The target is a bacterial XRE family transcriptional regulator.

Target sequence: MTAAAAAPASQAEEFNPDPGALLDAVTKHLNLKNDAALARALEFAPPVISKIRHSKLPVGAMALIRMHEVSGIEIKDLRALMGDRRKHFRGQASE

Starting nanobody, numbered sequentially along the chain: DVQLQASGGGSVQAGGSLRLSCVASQNISSFVALGWYRQVPGSQRERVALIFQDVEVYAGSVEGRFTISRDNAKNSIYLQMNNLKPEDSAVYYCRARSDGDYWGQGTQVTVSS

Backbone model:
Amino acid sequence: MTAAAAAPASQAEEFNPDPGALLDAVTKHLNLKNDAALARALEFAPPVISKIRHSKLPVGAMALIRMHEVSGIEIKDLRALMGDRRKHFRGQASE
Amino acid sequence: DVQLQASGGGSVQAGGSLRLSCVASQNISSFVALGWYRQVPGSQRERVALIFQDVEVYAGSVEGRFTISRDNAKNSIYLQMNNLKPEDSAVYYCRARSDGDYWGQGTQVTVSS
Repeated sequence: MTAAAAAPASQAEEFNPDPGALLDAVTKHLNLKNDAALARALEFAPPVISKIRHSKLPVGAMALIRMHEVSGIEIKDLRALMGDRRKHFRGQASE
Repeated sequence: DVQLQASGGGSVQAGGSLRLSCVASQNISSFVALGWYRQVPGSQRERVALIFQDVEVYAGSVEGRFTISRDNAKNSIYLQMNNLKPEDSAVYYCRARSDGDYWGQGTQVTVSS
């Protein structure tokens, strides 16, 4: 057993190192007032945006797709905004 | 590899102004996001200003006083800081982001009351 397996423990913390940058840029791009307005525009439950902002919930594929649909901003640009380090996106729908 | 060189920091009295500059080693129009962050010792680094496409976003504590801008011809990003307060004292870092994530070395801003 070696310490070489320590990398998996940091994966969640590296997903979205700057979620605030994404949320604030999209909110401003859509000319919205606050996180509550953004949540409504994206059709998310009210606490979802707050959880993303405070790193309690990573930005998932559905959030990115919804942001793209509402804003027209390309997913690659949304990912760059938040510093997304995931190499692959996987759909959840194949279940 | 992209290099960012920040400059323009210094000491100023409260109410004064400074303009920070950040020169990139390659074309800044290729980046998705450009920004300025700041850090006080013992605290987390905080976002001050960001340019993304046609929008500029500011931290609430600096809105109305700071302006981020870019000059693609000079590969430069700027932060105009007006009506400075002691609370604005920090090391300021520029950041450029695309598929990579790059930081400048920082420039110290000190505001005396």

All structures here are modelled, and every reported effect on binding comes from a computed interface score rather than an experiment.

## Candidate 1

The binder takes glutamate in place of Gln53 (CDR2) and lysine in place of Arg97 (CDR3). Gln53 grazes target His29, Ile73 and Asp77, while Arg97 forms a salt bridge with target Asp18, packs against Ala80 and Leu81, and hydrogen-bonds to their backbones.

The candidate scores below the starting design, which remains the baseline. Glu53 only brushes His29. Lys97 keeps the packing and the Leu81 bond, but in the shifted pose neither it nor binder Arg95 pairs with Asp18, which may contribute to the decline.

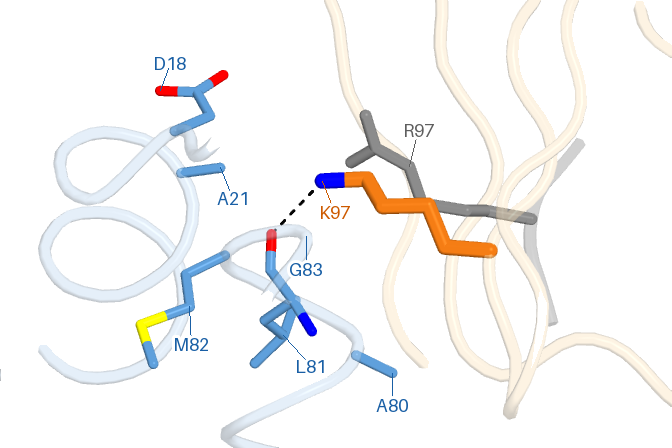
Lysine in place of Arg97 near target Asp18, Ala80 and Leu81, with the old side chain gray, the new one orange and target residues blue. Throughout, dashed lines are the polar contacts of just the one model drawn; the text goes by what most predictions agree on, which may be fewer bonds.

## Candidate 2

Arginine goes in place of Asp54, leucine in place of Val55 and valine in place of Ser98. Val55 rests against target Lys28 and His29; Asp54 skims His29, and Ser98 skims target Ala80.

Predicted affinity falls sharply. Leu55 keeps the same partners, Arg54 and Val98 find no stable ones, and the binder moves, breaking its Arg97 bridge to Asp18. The substitutions seem to disturb the fit while adding nothing.

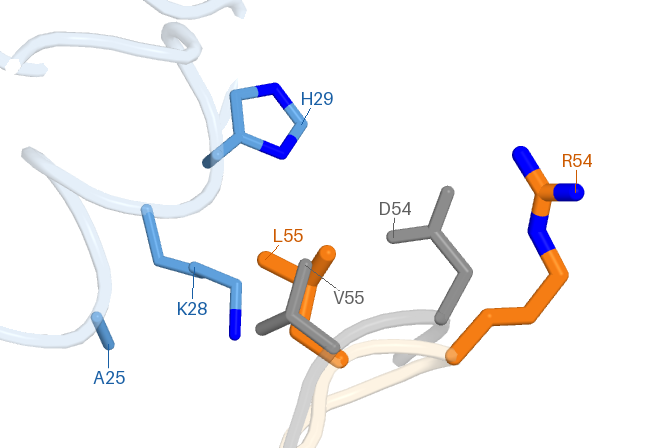
Leucine at 55 and arginine at 54 near target Lys28 and His29, with the old binder overlaid on the new pose.

## Candidate 3

This candidate has tryptophan in place of Phe52 and valine in place of Gln53. Beside the lightly engaged Gln53, Phe52 packs against target Ala25, Ile73, Asp77 and Leu81, a mostly nonpolar patch.

It scores far below the baseline. Trp52 additionally reaches target Val26 and Leu78 and bonds to the Asp77 backbone, while Val53 disengages. Binder Val57 loses target Lys28, and Arg97 loses its salt bridge. The larger ring may win local contacts by displacing the rest of the binder.

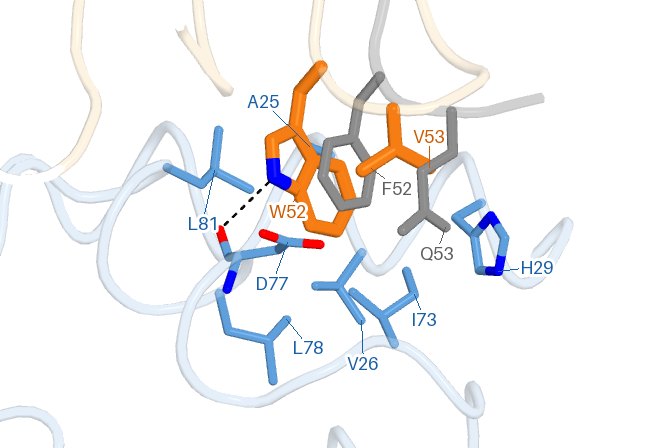
Tryptophan at 52 and valine at 53 near target Ala25, Ile73, Asp77 and Leu81.

## Candidate 4

CDR2 receives isoleucine in place of Leu50, which lies against target Ala21, and leucine in place of Phe52, the ring on the nonpolar patch.

Predicted affinity falls steeply, and the complex cannot be modelled with confidence. Both substitutions stay hydrophobic, so shape probably matters here, though either could be responsible.

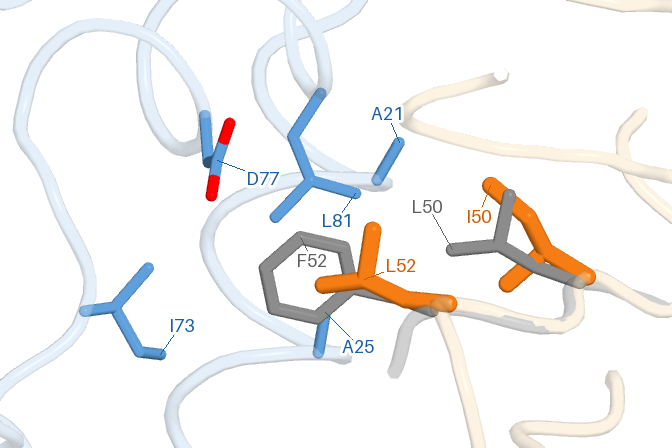
Isoleucine at 50 and leucine at 52, laid onto the earlier pose, near target Ala21, Ile73 and Leu81.

## Candidate 5

CDR3 takes proline in place of Arg95, threonine in place of Arg97 and phenylalanine in place of Ser98. Both arginines pair with target Asp18; the serine hardly reaches Ala80.

The candidate scores level with the baseline and is not adopted. Pro95 has no lasting partner and Thr97 only grazes target Lys87, but Phe98 and binder Ala33 now pack against Leu81, with Phe98 also covering Ala21. New nonpolar packing may offset the lost salt bridges.

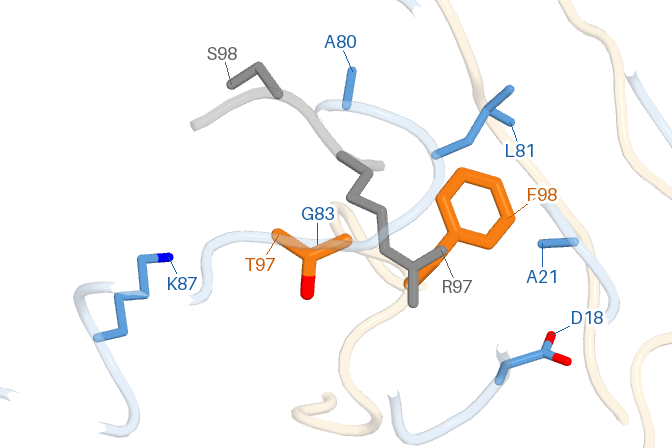
Threonine at 97 and phenylalanine at 98 near target Ala21, Leu81 and Lys87, with the old binder overlaid on the new pose.

## Candidate 6

Aspartate goes in place of Arg97, which holds target Asp18, Ala80 and Leu81, and proline in place of Ser98, at the edge of Ala80.

Predicted affinity falls. Asp97 retains only Ala80 packing, and Pro98 stays marginal. Binder Arg95 abandons Asp18 for the Ala80 and Leu81 backbones. An acid probably suits this spot poorly, given the nearby carboxylate and backbone carbonyls.

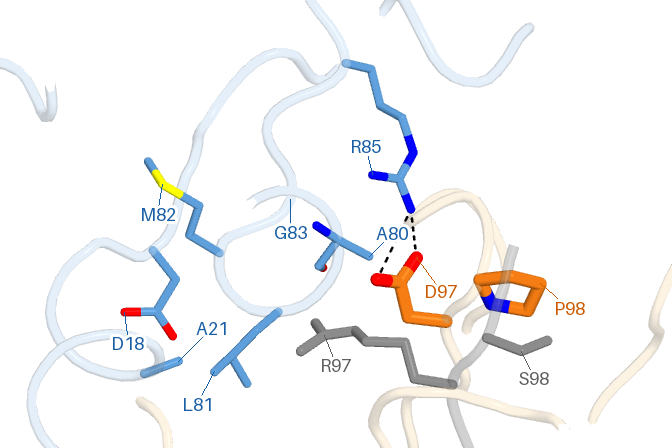
Aspartate at 97 and proline at 98 near target Asp18, Ala80 and Leu81.

## Candidate 7

The substitutions are histidine in place of Val32 (CDR1), histidine in place of Asp54 and glutamate in place of Arg95. The original residues respectively pack against target Asp77 and Ala80, skim His29 and pair with Asp18.

The result scores well below the baseline. His32 adds target Lys76 and a hydrogen bond to Asp77, but His54 and Glu95 hold nothing. Reversing the charge that faced Asp18 is one plausible cost.

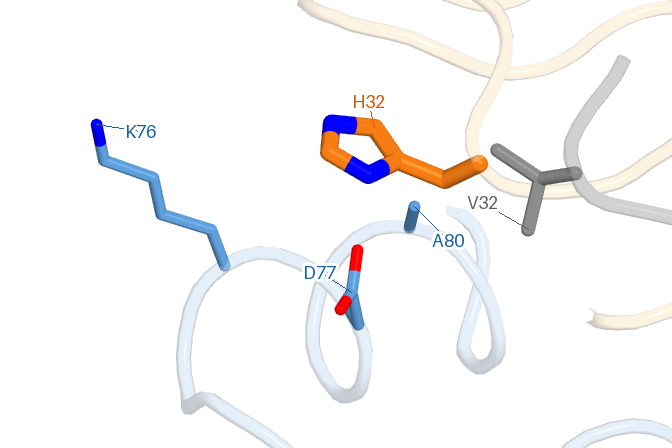
Histidine in place of Val32 near target Lys76, Asp77 and Ala80.

## Candidate 8

Asparagine goes in place of Arg97, the partner of target Asp18, Ala80 and Leu81, and serine in place of Asp101, which has no consistent target contact.

Predicted affinity rises, and this becomes the baseline. Asn97 bonds to the Ala80 backbone, and Ser101 grazes target Arg85. As the pose shifts, binder Ala33 settles against Leu81, and Arg95 trades Asp18 for the backbone of target Asn16. A compact amide may allow better seating, but the contacts do not clearly explain the gain, and neither substitution is tested alone.

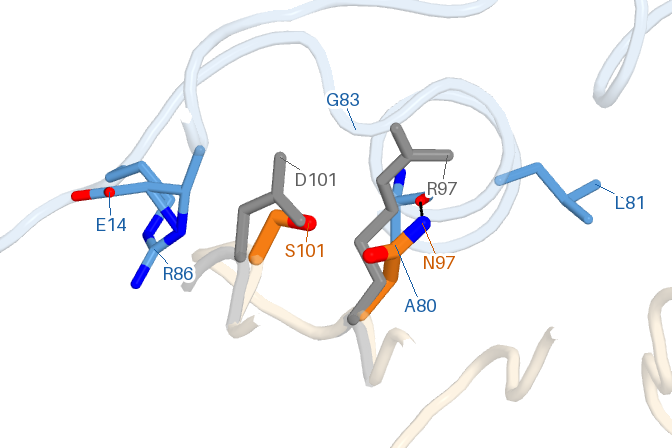
Asparagine at 97 and serine at 101 near target Ala80, Leu81 and Gly83, with the old binder overlaid on the new pose.

## Candidate 9

The new baseline receives histidine in place of Arg95, now bonded to target Asn16, and lysine in place of Gly100, which brushes target Arg85.

This version scores below it. His95 makes no steady contact, Lys100 still only brushes Arg85, and binder Ala33 leaves Leu81. Histidine may lack the reach, and lysine brings like charge toward Arg85.

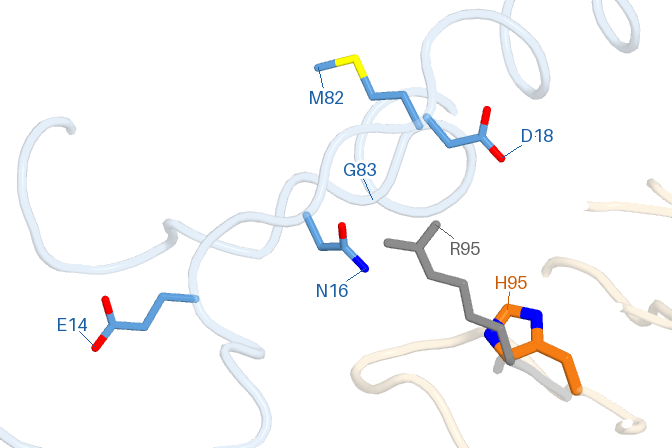
Histidine in place of Arg95 near target Asn16 and Asp18.

## Candidate 10

Here tryptophan stands in place of Val32, which sits against target Asp77 and Ala80, and valine in place of Ser98, which skims Ala80.

Predicted affinity falls a long way. Trp32 keeps Asp77 but loses Ala80, and Val98 remains peripheral. Bulk at 32 may fit the target helix poorly, although Val98 also appears in the low-scoring candidate 2.

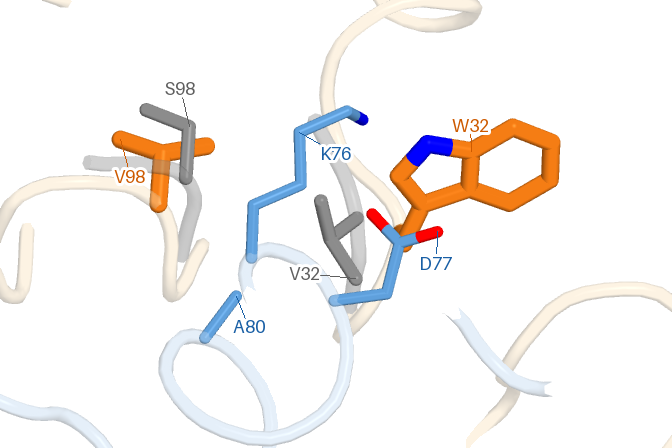
Tryptophan at 32 and valine at 98 near target Asp77 and Ala80.

## Candidate 11

Phenylalanine goes in place of Leu50, now only lightly touching target Ala21, Ala25 and Leu81, and methionine in place of Asn97, which bonds to the Ala80 backbone.

The pair scores far below the baseline. Phe50 packs against both Ala21 and Ala25, but Met97 makes no hydrogen bond. Binder Ala33 loses Leu81, and Glu56 loses its backbone bond to target Lys28. The ring may be wedging the surfaces apart.

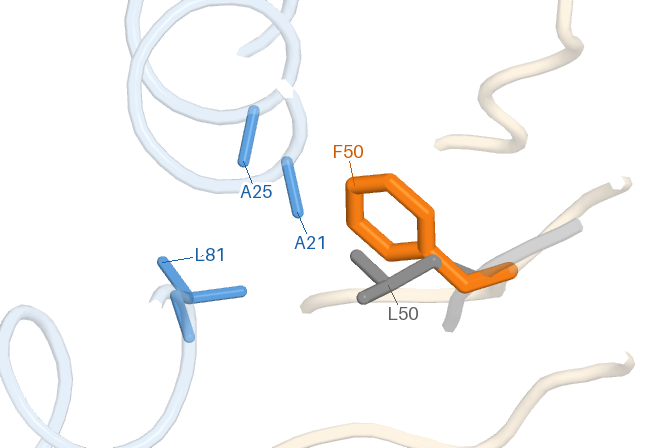
Phenylalanine in place of Leu50 near target Ala21, Ala25 and Leu81.

## Candidate 12

The binder takes histidine in place of Arg95 and tyrosine in place of Asn97, residues bonded to the backbones of target Asn16 and Ala80, respectively.

A large fall in predicted affinity follows. Tyr97 packs against Ala80 and bonds to target Asp84, while His95 again goes unpartnered. Framework Tyr37 loses its hydrogen bond to Asp18, and Ala33 slips off Leu81, suggesting that the shifted pose sacrifices useful anchors.

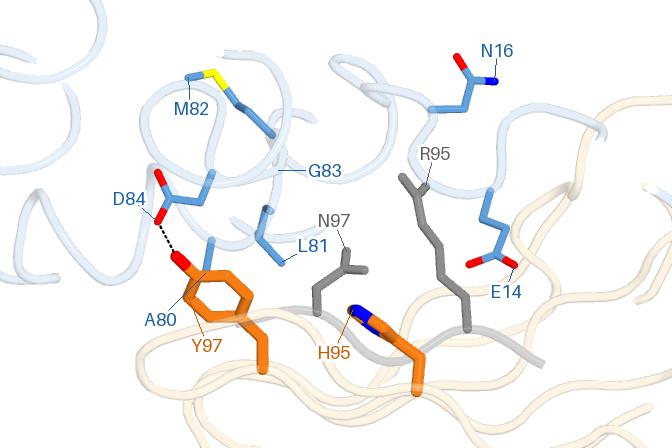
Histidine at 95 and tyrosine at 97 near target Asn16, Ala80 and Asp84.

## Candidate 13

Glycine goes in place of Ala33, glutamine in place of Phe52 and glycine in place of Ser101. Ala33 and Phe52 share target Leu81, Phe52 also covers Ile73 and Asp77, and Ser101 grazes Arg85.

The candidate scores far below the baseline, with no reliable binding geometry. Stripping nonpolar surface from around Leu81 is a likely cause, and the glycines may also loosen the loops.

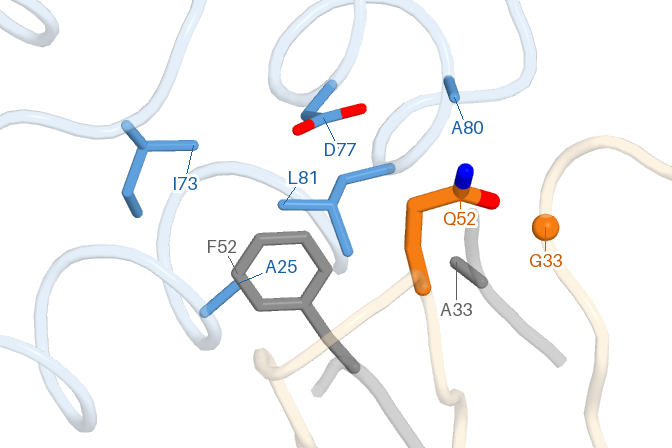
Glycine at 33 and glutamine at 52 near target Ile73, Asp77 and Leu81.

## Candidate 14

This candidate carries tyrosine in place of Asp54, arginine in place of Asn97 and tyrosine in place of Asp99. Asp54 has no regular partner, Asn97 bonds to target Ala80, and Asp99 forms a salt bridge with target Lys87.

Predicted affinity falls heavily. Tyr54 stays unengaged, Arg97 bonds to the Leu81 backbone, and Tyr99 lies against target Lys76. Binder Arg95 regains Asp18, which apparently does not compensate for the lost Lys87 bridge, lost Ala33 packing or other changes.

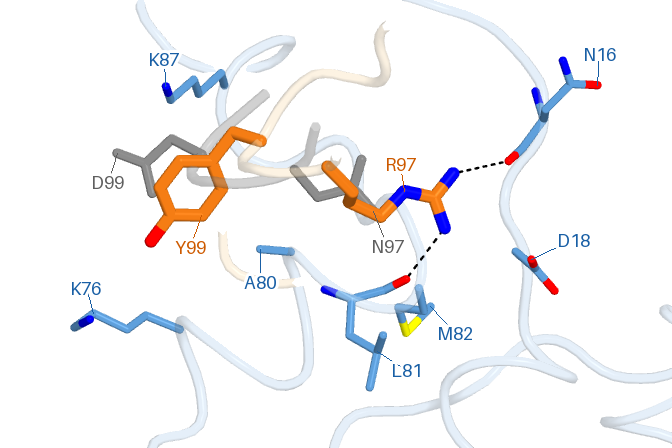
Arginine at 97 and tyrosine at 99 near target Lys76, Leu81 and Lys87.

## Candidate 15

Tyrosine goes in place of both Phe52, on target Ile73, Asp77 and Leu81, and Ser101, at the fringe of Arg85.

Predicted affinity holds steady, and the baseline stays. Tyr52 preserves the packing and adds a bond to Asp77. Tyr101 packs against target Pro17, Met82 and Gly83 and makes backbone hydrogen bonds, while binder Ala33 loses Leu81. The cost of shedding water from polar groups may cancel the added contacts.

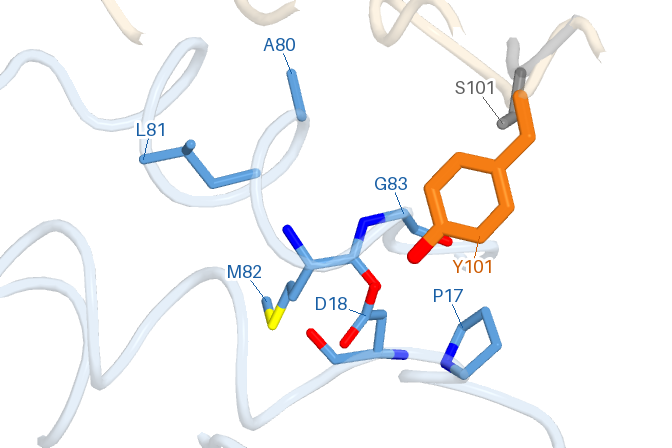
Tyrosine in place of Ser101 near target Pro17, Met82 and Gly83, with the old binder overlaid on the new pose.

## Candidate 16

The substitutions are tryptophan in place of Ala33, lysine in place of Glu56 and glutamate in place of Asp99. Ala33 touches target Leu81, Glu56 makes a backbone bond to Lys28, and Asp99 pairs with Lys87.

The candidate scores above the baseline and replaces it. Trp33 spans target Ala21, Ala80 and Leu81 and bonds to the Ala80 backbone, while binder Leu50 packs against Ala21 again. Lys56 merely grazes Lys28, and Glu99 skims target Asp84 and Arg86. The indole, pairing a broad nonpolar face with a hydrogen-bond donor, is the likeliest contributor, though it is not tested alone.

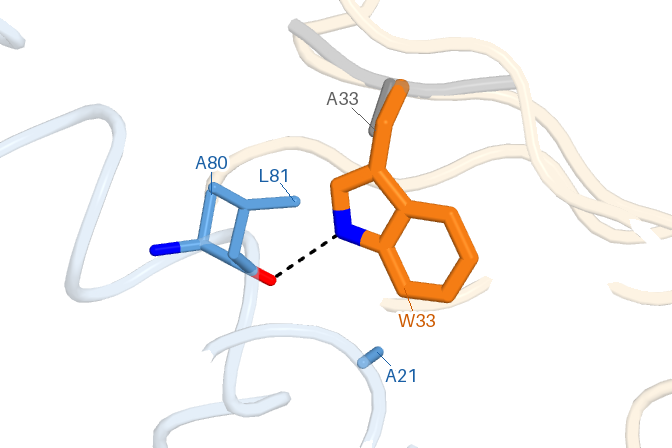
Tryptophan in place of Ala33 near target Ala21, Ala80 and Leu81.

## The final design

Candidate 16 is the best overall, scoring above the start with a confidently modelled interface. It carries Trp33, Lys56, Asn97, Glu99 and Ser101.

Final sequence: DVQLQASGGGSVQAGGSLRLSCVASQNISSFVWLGWYRQVPGSQRERVALIFQDVKVYAGSVEGRFTISRDNAKNSIYLQMNNLKPEDSAVYYCRANSEGSYWGQGTQVTVSS

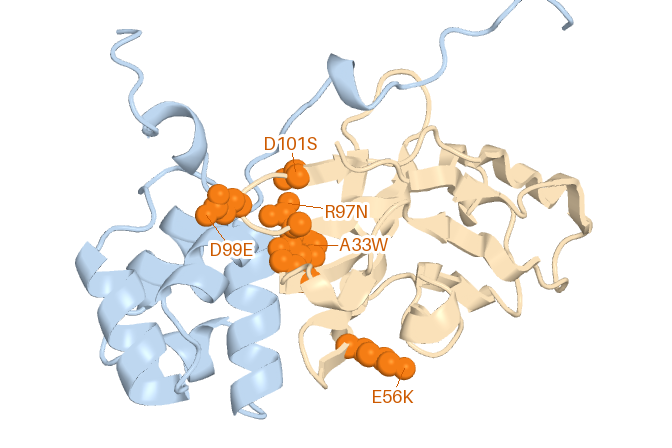
The final complex, with the target pale blue, the binder pale orange and side chains that differ from the start as orange spheres.

## What the target wants

The predictions favor nonpolar cover over target Ala21, Ile73, Ala80 and Leu81, supplied by tryptophan at binder position 33, phenylalanine or perhaps tyrosine at 52, and moderately sized Val32 and Leu50. Binder Val55 and Val57 extend the packing toward target Lys28.

Polar sites favor hydrogen-bond donors. Framework Tyr37 and Arg47 hold target Asp18, with Arg47 also pairing with Asp24, although neither is varied here. Binder Asn97 and Arg95 bond to the Ala80 and Asn16 backbones; CDR3 salt bridges to Asp18 appear dispensable.

Because substitutions come in groups, the cautions are tentative. The predictions disfavor bulky rings at binder positions 32 and 50; tryptophan, leucine or glutamine at 52; histidine or glutamate at 95; and aspartate, methionine or tyrosine at 97. Every candidate replacing Asp54 also scores far lower, which its sparse contacts do not explain. Added contacts seem to help only when the surrounding fit survives.